The target is a bacterial tetrapyrrole biosynthesis glutamyl-tRNA reductase dimerisation domain-containing protein.

Target sequence: MTAIQVLQSSAEELQRRAEEHRRLIAAAIDGGDVKGVLDVCGFLDCPHRRRLRETLVEAIAVLEETRRAFKSKQLEVLRKKLIGVLAENA

Starting minibinder sequence: SAKAAMRQLLAMLPRFAAEAQAIVERAGGDLERSQRELDQLERERNPEVARRFAGVPFTPDERKDFDEINDNYWADIKYLGMDHARAIRAANQ

This is the structural model for those sequences.
Amino acid sequence: MTAIQVLQSSAEELQRRAEEHRRLIAAAIDGGDVKGVLDVCGFLDCPHRRRLRETLVEAIAVLEETRRAFKSKQLEVLRKKLIGVLAENA
Amino acid sequence: SAKAAMRQLLAMLPRFAAEAQAIVERAGGDLERSQRELDQLERERNPEVARRFAGVPFTPDERKDFDEINDNYWADIKYLGMDHARAIRAANQ
Repeated sequence: MTAIQVLQSSAEELQRRAEEHRRLIAAAIDGGDVKGVLDVCGFLDCPHRRRLRETLVEAIAVLEETRRAFKSKQLEVLRKKLIGVLAENA
Repeated sequence: SAKAAMRQLLAMLPRFAAEAQAIVERAGGDLERSQRELDQLERERNPEVARRFAGVPFTPDERKDFDEINDNYWADIKYLGMDHARAIRAANQ
């Protein structure tokens, strides 16, 4: 698969999943169970994603604070890895 | 009716998804720029939604459901947009 084909596939996936989520909400509106669908975090599991993101932010803050107390190559590698994961998943 | 307003909101959402995709593609794999501009898009479109539905006589529970549909979709659009931004960055490496 070429780089162009990978990017086209990624763009198509974005549109497909956005439309799929819209269809789930539309069905919930028609069926009268809007609150139940929204409480489950729909197709993309938004409340769990938010909790994971908040935990990563907290972990990075702790690692930054410990860096001022003592130096550790292992902790610095971990901190940079977590920052990268947060930036890629933000 | 509140259900009719919710359906009208859903009809606007494909445009927001298309705008999000365009933002991410223009950012060319810059993840911080992508995130910042996606957040800005949401901030710019929420007043548009508020104006469009200002006259709808929602009960408090209906208002909550309407706002949650909008907020949930924006969270998903931004998540999907960042997924695409990561693919663009990976392809550029």

All structures and outcomes here are computed predictions, with no binding measurements behind them.

## Variant 1: positions 69 and 87

Changing binder Ile69 to Gly and Ala87 to Tyr, both in helix 3, is predicted to be strongly deleterious. In the parent (the best design so far), Ile69 sits against target Ile25, Ile29, Val34 and Leu38, while Ala87 only grazes target Leu7 and Ser10. The variant has no reliably modelled binding position. Glycine probably leaves the hydrophobic patch uncovered, though the bulky tyrosine may also interfere.

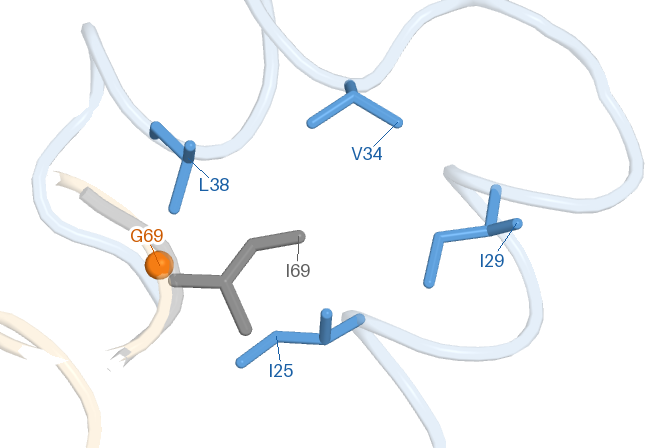
Ile69 to Gly, overlaid on the parent's pose, with the old side chain gray, the new residue orange and target Ile25, Ile29, Val34 and Leu38 blue. The close-ups each come from a single predicted structure, whose polar contacts are dashed; the text counts only contacts that most of the models share.

## Variant 2: positions 80 and 82

Leu80 to Asp with Met82 to Asp ranks worse than the parent. On helix 3, Leu80 rests against target Arg17, Ala18 and Leu44, whereas Met82 has no consistent partner. The new complex is too uncertain to read, but burying a charge in place of Leu80 is plausibly costly.

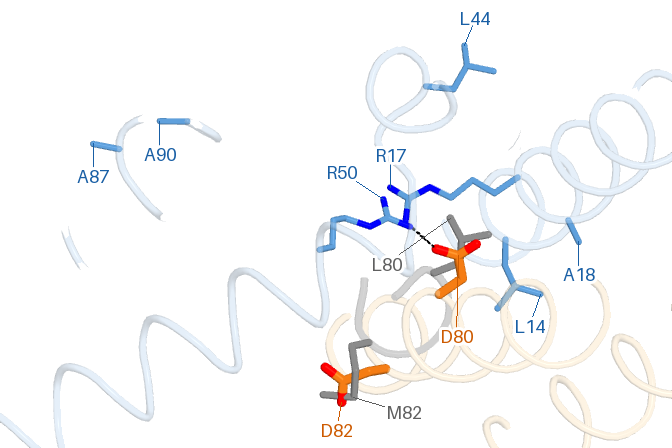
Leu80 to Asp and Met82 to Asp, with target Leu14, Arg17, Ala18 and Leu44.

## Variant 3: positions 81 and 82

Gly81 to Tyr and Met82 to Ile are together expected to reduce affinity. Gly81 only brushes target Leu14, and Met82 makes no lasting contact. The variant cannot be placed with confidence; one possibility is that an aromatic ring does not fit where glycine stood.

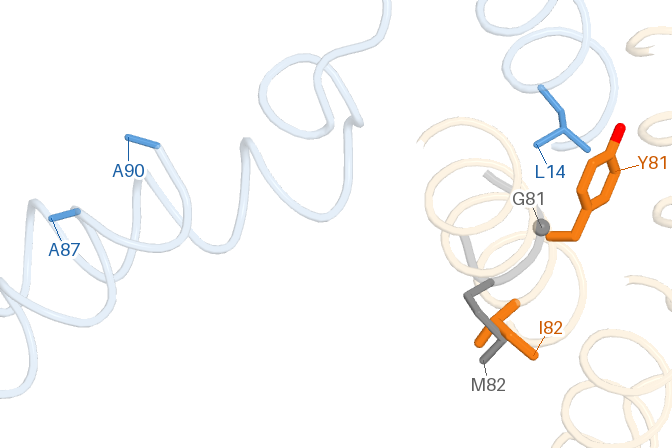
Gly81 to Tyr and Met82 to Ile, with target Leu14.

## Variant 4: positions 17 and 76

Ala17 to Leu in helix 1, with Asp76 to Phe in helix 3, is predicted to be beneficial. Leu17 packs against target Leu14, Gln15 and Ala18, which alanine scarcely reached. Asp76 hydrogen-bonded to target His21 and touched target Leu44; Phe76 lies against target Arg17, His21 and Pro47.

The binder shifts, bringing Leu80 onto target Leu14 and Asp83 into a salt bridge with target Arg17. Greater nonpolar coverage may outweigh the lost hydrogen bond, although neither substitution is tested alone. Both pass into the new parent.

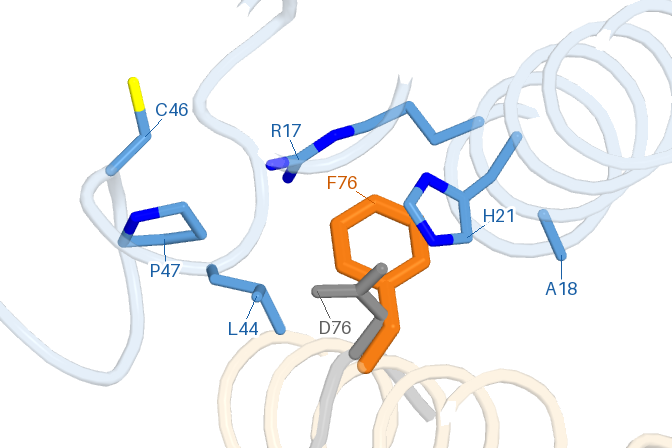
Asp76 to Phe, with target Arg17, His21, Leu44 and Pro47.

## Variant 5: positions 65 and 79

With Asp65 to Arg and Tyr79 to Asn, the design ranks worse. These helix 3 positions previously touched target Val34 and Pro47, respectively, and neither replacement finds a steady partner. Those losses seem to outweigh new contacts of Phe76 with target Ala18 and Ala91 with target Ala3.

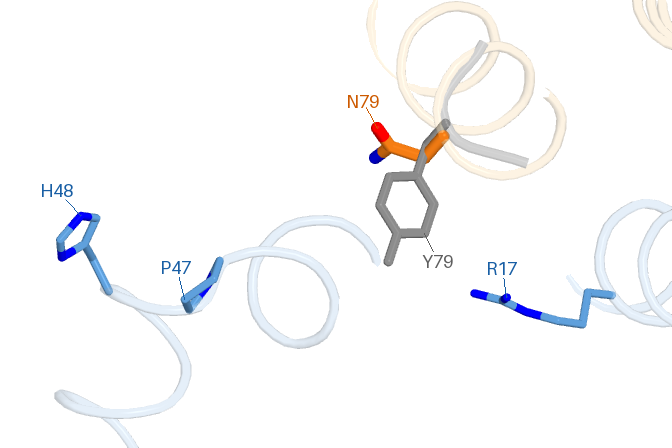
Tyr79 to Asn, with target Arg17, Pro47 and His48.

## Variant 6: positions 6 and 79

Met6 to Gln plus Tyr79 to Ile is predicted to be neutral, so the parent stays. In helix 1, Gln6 preserves methionine's contact with target Ile29. Ile79 gives up tyrosine's packing against target Pro47 and merely skims target Leu44, suggesting that the ring is dispensable in this parent.

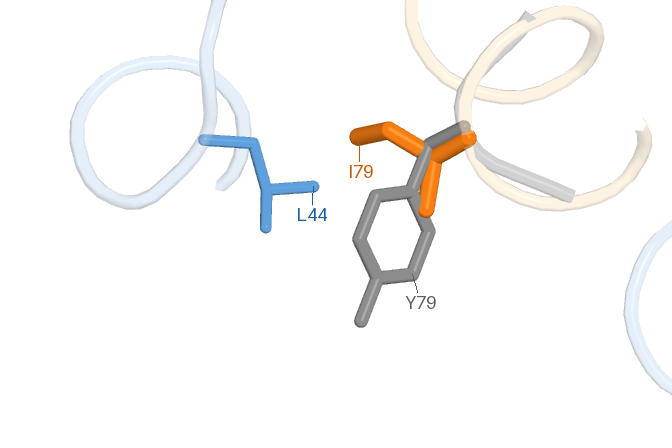
Tyr79 to Ile beside target Leu44, with the parent overlaid on the variant's pose.

## Variant 7: positions 10 and 91

Leu10 to Gln and Ala91 to Trp are expected to reduce affinity sharply. From helix 1, Leu10 covers target Arg22, Ile25, Ala26 and Ile29. Gln10 hydrogen-bonds to the backbone of target Arg22 and retains target Ala26, but loses both isoleucines. Near the end of helix 3, Trp91 trades alanine's contact with target Leu7 for target Met1, Thr2, Ala3 and Val6. Lost hydrophobic packing at position 10 is a likely cause, though tryptophan may contribute.

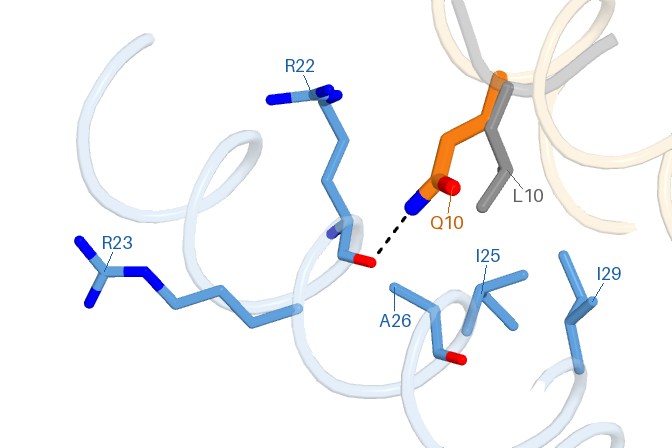
Leu10 to Gln, with target Arg22, Ile25, Ala26 and Ile29.

## Variant 8: positions 72 and 79

Pairing Asn72 to Ile with Tyr79 to Trp ranks far worse. In helix 3, Ile72 keeps asparagine's contact with target Leu38 and adds target Cys41. Trp79 meets target Arg17 and Arg50 instead of Pro47, and the binder moves on the target. These contacts do not readily explain so large a drop.

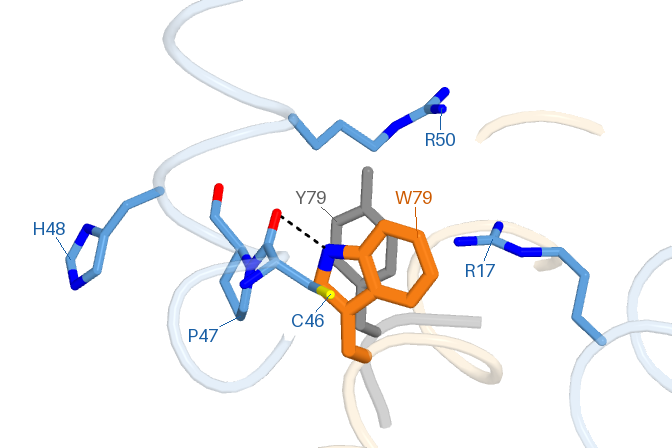
Tyr79 to Trp, with target Arg17, Pro47 and Arg50.

## Variant 9: positions 64 and 68

Lys64 to Glu and Glu68 to Leu, both in helix 3, are expected to enhance affinity. Lys64 held a positive charge near target Lys35, whereas Glu64 forms a salt bridge with it, as binder Asp61 and Asp65 now do too. Glu68 touched only target Leu38; Leu68 spans target Val34, Lys35, Leu38 and Val40. Complementary charge and broader hydrophobic packing could each help, and both substitutions are carried forward.

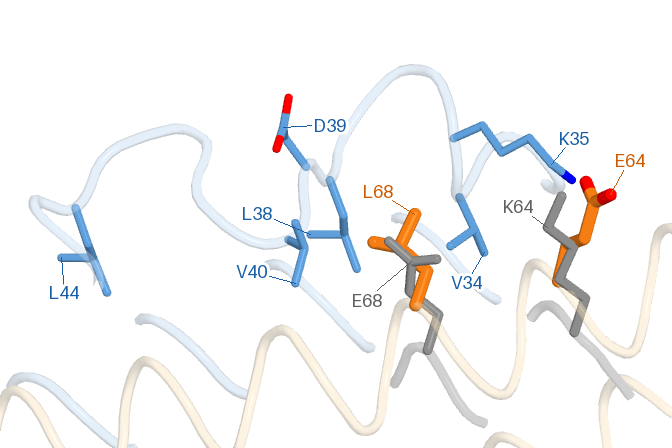
Lys64 to Glu and Glu68 to Leu, with target Val34, Lys35, Leu38 and Val40.

## Variant 10: positions 69 and 75

Ile69 to Trp with Ala75 to Val is predicted to be highly deleterious. Ile69 nestles among target Ile25, Ile29 and Val34, while Ala75 hardly reaches target Val40 and Cys46. No dependable pose emerges for the variant. Alongside the glycine result, this suggests that position 69 needs a medium-sized hydrophobic residue, though both variants include a second substitution.

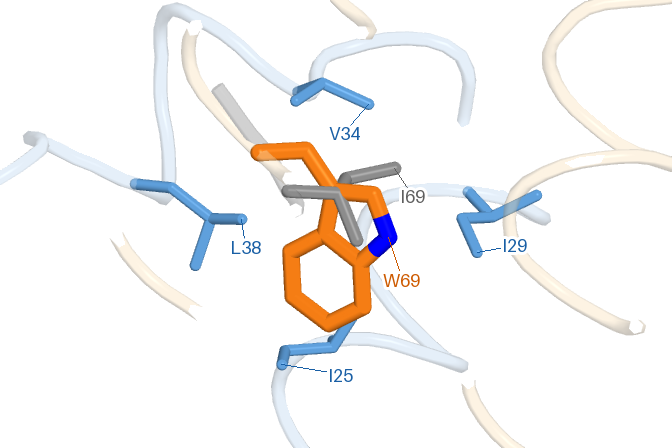
Ile69 to Trp, overlaid on the parent's pose, with target Ile25, Ile29, Val34 and Leu38.

## Variant 11: positions 83 and 84

The variant carrying Asp83 to Gly and His84 to Lys ranks far worse. Gly83 loses the salt bridge to target Arg17 and may also loosen helix 3. His84 hydrogen-bonded to target Ser10 and packed against target Ser10, Ala11 and Leu14; Lys84 retains only the leucine contact. Losing either polar interaction could account for the decline.

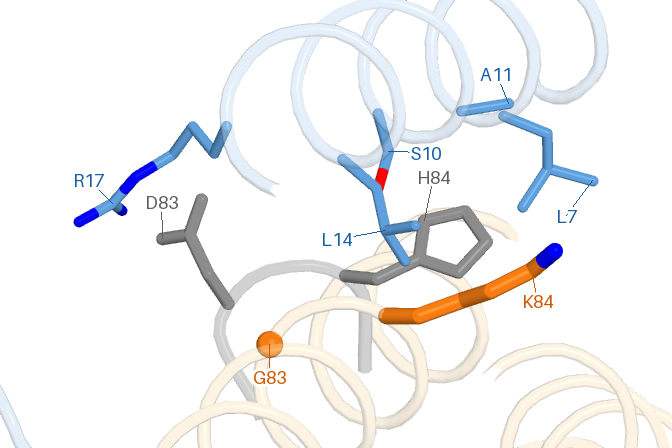
Asp83 to Gly and His84 to Lys, with target Ser10, Ala11, Leu14 and Arg17.

## Variant 12: positions 73 and 76

Tyr73 to Ile together with Phe76 to Ile ranks better and becomes the parent. Ile73 only grazes target Ile25, against which tyrosine packed. Ile76 keeps target His21 and Phe43 but loses target Arg17. Binder Pro14 also leaves target Arg22, and Asn72 loses a hydrogen bond to target His21. These thinner contacts do not explain the gain.

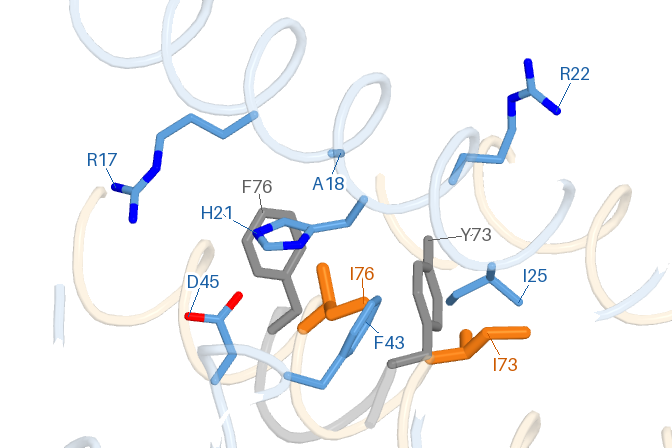
Tyr73 to Ile and Phe76 to Ile, with target Arg17, His21, Ile25 and Phe43.

## Variant 13: positions 65 and 84

Asp65 to Gln and His84 to Thr are expected to reduce affinity greatly. Gln65 touches target Val34 and Lys35 but lacks aspartate's salt bridge to that lysine. Thr84 loses the hydrogen bond to target Ser10 and scarcely reaches target Leu14. Binder Gln21 and Asp61 also lose hydrogen bonds, to target Gln15 and Lys35 respectively. Two separate anchoring sites appear to weaken at once.

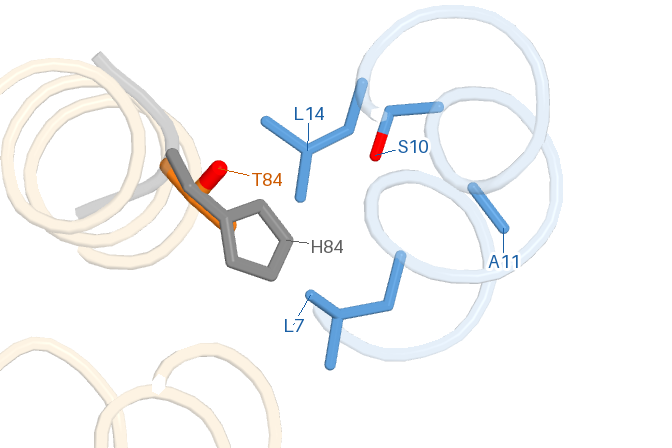
His84 to Thr, with target Leu7, Ser10, Ala11 and Leu14.

## Variant 14: positions 25 and 84

Combining Glu25 to Tyr with His84 to Thr is predicted to be deleterious. In helix 1, Tyr25 keeps glutamate's packing against target Leu7 and adds a hydrogen bond to its backbone. Thr84 again forfeits histidine's hydrogen bond, only brushing target Ser10 and Leu14. The recurring loss points toward position 84, without isolating it.

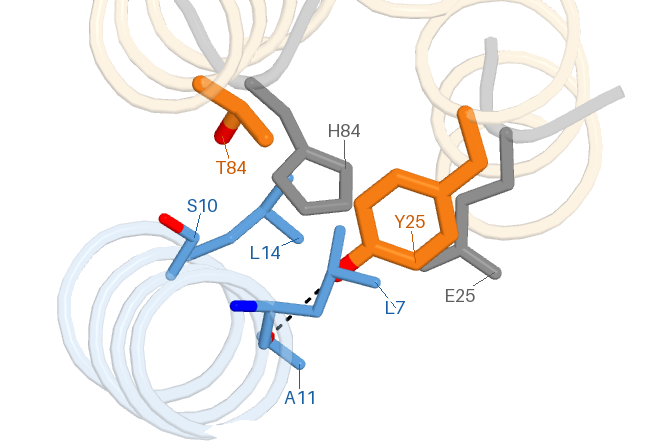
Glu25 to Tyr and His84 to Thr, with target Leu7, Ser10, Ala11 and Leu14.

## Variant 15: positions 65 and 79

Asp65 to Leu plus Tyr79 to Glu ranks worse. Leu65 still touches target Val34, but the salt bridges from binder positions 61 and 65 to target Lys35 disappear. Glu79 exchanges tyrosine's packing against target Asp45 and Arg50 for a salt bridge with target Arg17, which apparently does not repay these losses.

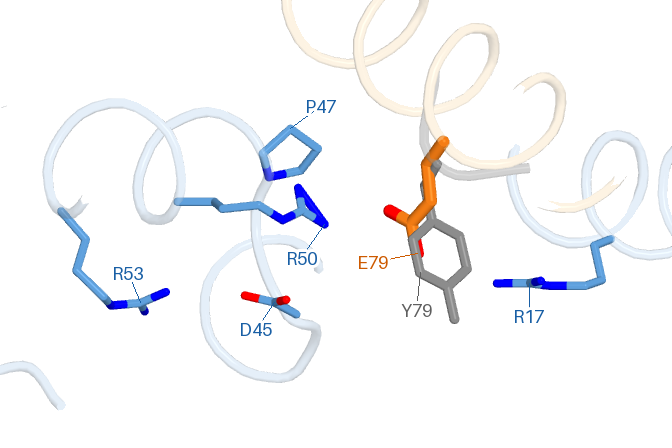
Tyr79 to Glu, with target Arg17, Asp45 and Arg50.

## Variant 16: positions 17 and 80

Leu17 to Thr and Leu80 to Gln are expected to reduce affinity. Thr17 contacts target Ala18 instead of Leu14. Gln80 keeps target Arg17 and hydrogen-bonds to target His21, but gives up target Leu14 and Ala18. Both positions thus leave the same target leucine, which probably favors nonpolar neighbors.

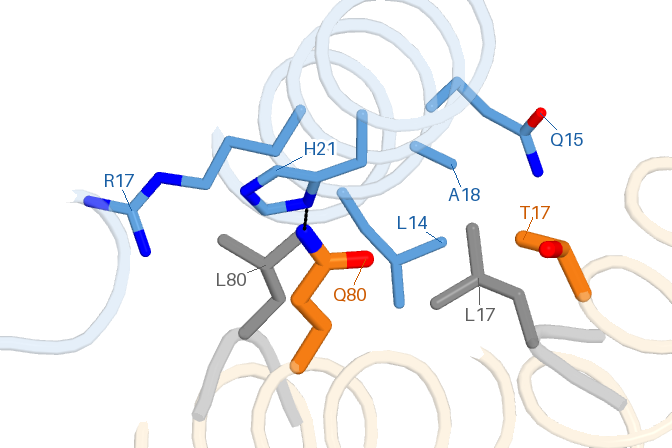
Leu17 to Thr and Leu80 to Gln, with target Leu14, Arg17, Ala18 and His21.

## Variant 17: positions 10 and 21

Leu10 to Val with Gln21 to Met, both in helix 1, is predicted to be deleterious. The shorter Val10 retains target Arg22 and Ile25 but misses target Ala26. Met21 replaces glutamine's hydrogen bond to target Gln15 with packing against target Ala11, and binder Leu17 moves from target Leu14 to Gln15. Reduced reach and the missing hydrogen bond may both matter.

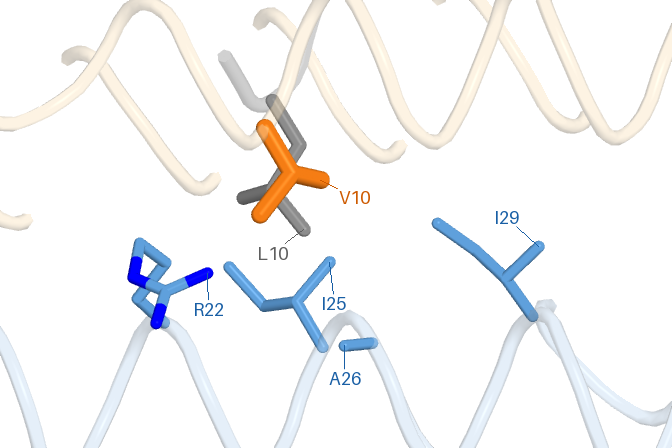
Leu10 to Val, with target Arg22, Ile25, Ala26 and Ile29.

## What the predictions favor

The best design overall is variant 12, which ranks far better than the start and has a confidently predicted interface. It carries Ala17 to Leu, Lys64 to Glu, Glu68 to Leu, Tyr73 to Ile and Asp76 to Ile, the last by way of Phe.

Final sequence: SAKAAMRQLLAMLPRFLAEAQAIVERAGGDLERSQRELDQLERERNPEVARRFAGVPFTPDEREDFDLINDNIWAIIKYLGMDHARAIRAANQ

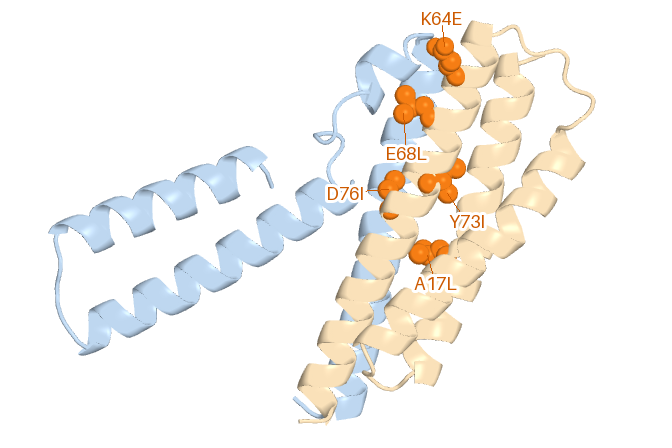
The final complex, with the target pale blue, the binder pale orange and side chains that differ from the start as orange spheres.

Because substitutions come in pairs, preferences at single positions are inferences. The predictions favor medium-sized hydrophobic side chains along binder helices 1 and 3. Leu10 and Ile69 cover the patch around target Ile25, Leu17 and Leu80 meet target Leu14, Leu68 lies against target Val34 and Leu38, and Ile76 meets target His21 and Phe43.

Around this core, they favor matched polar partners: acidic residues at binder positions 61, 64 and 65 for target Lys35, Asp83 for target Arg17, and hydrogen bonds from His84 to target Ser10 and Gln21 to target Gln15. Binder positions 6 and 79 show some tolerance, accepting Gln and Ile together in an earlier parent.

The predictions argue against glycine or tryptophan at binder position 69, polar replacements for the core leucines, positive charge near target Lys35, and replacing Asp65 or His84. In these variants, a new hydrogen bond does not make up for lost hydrophobic packing.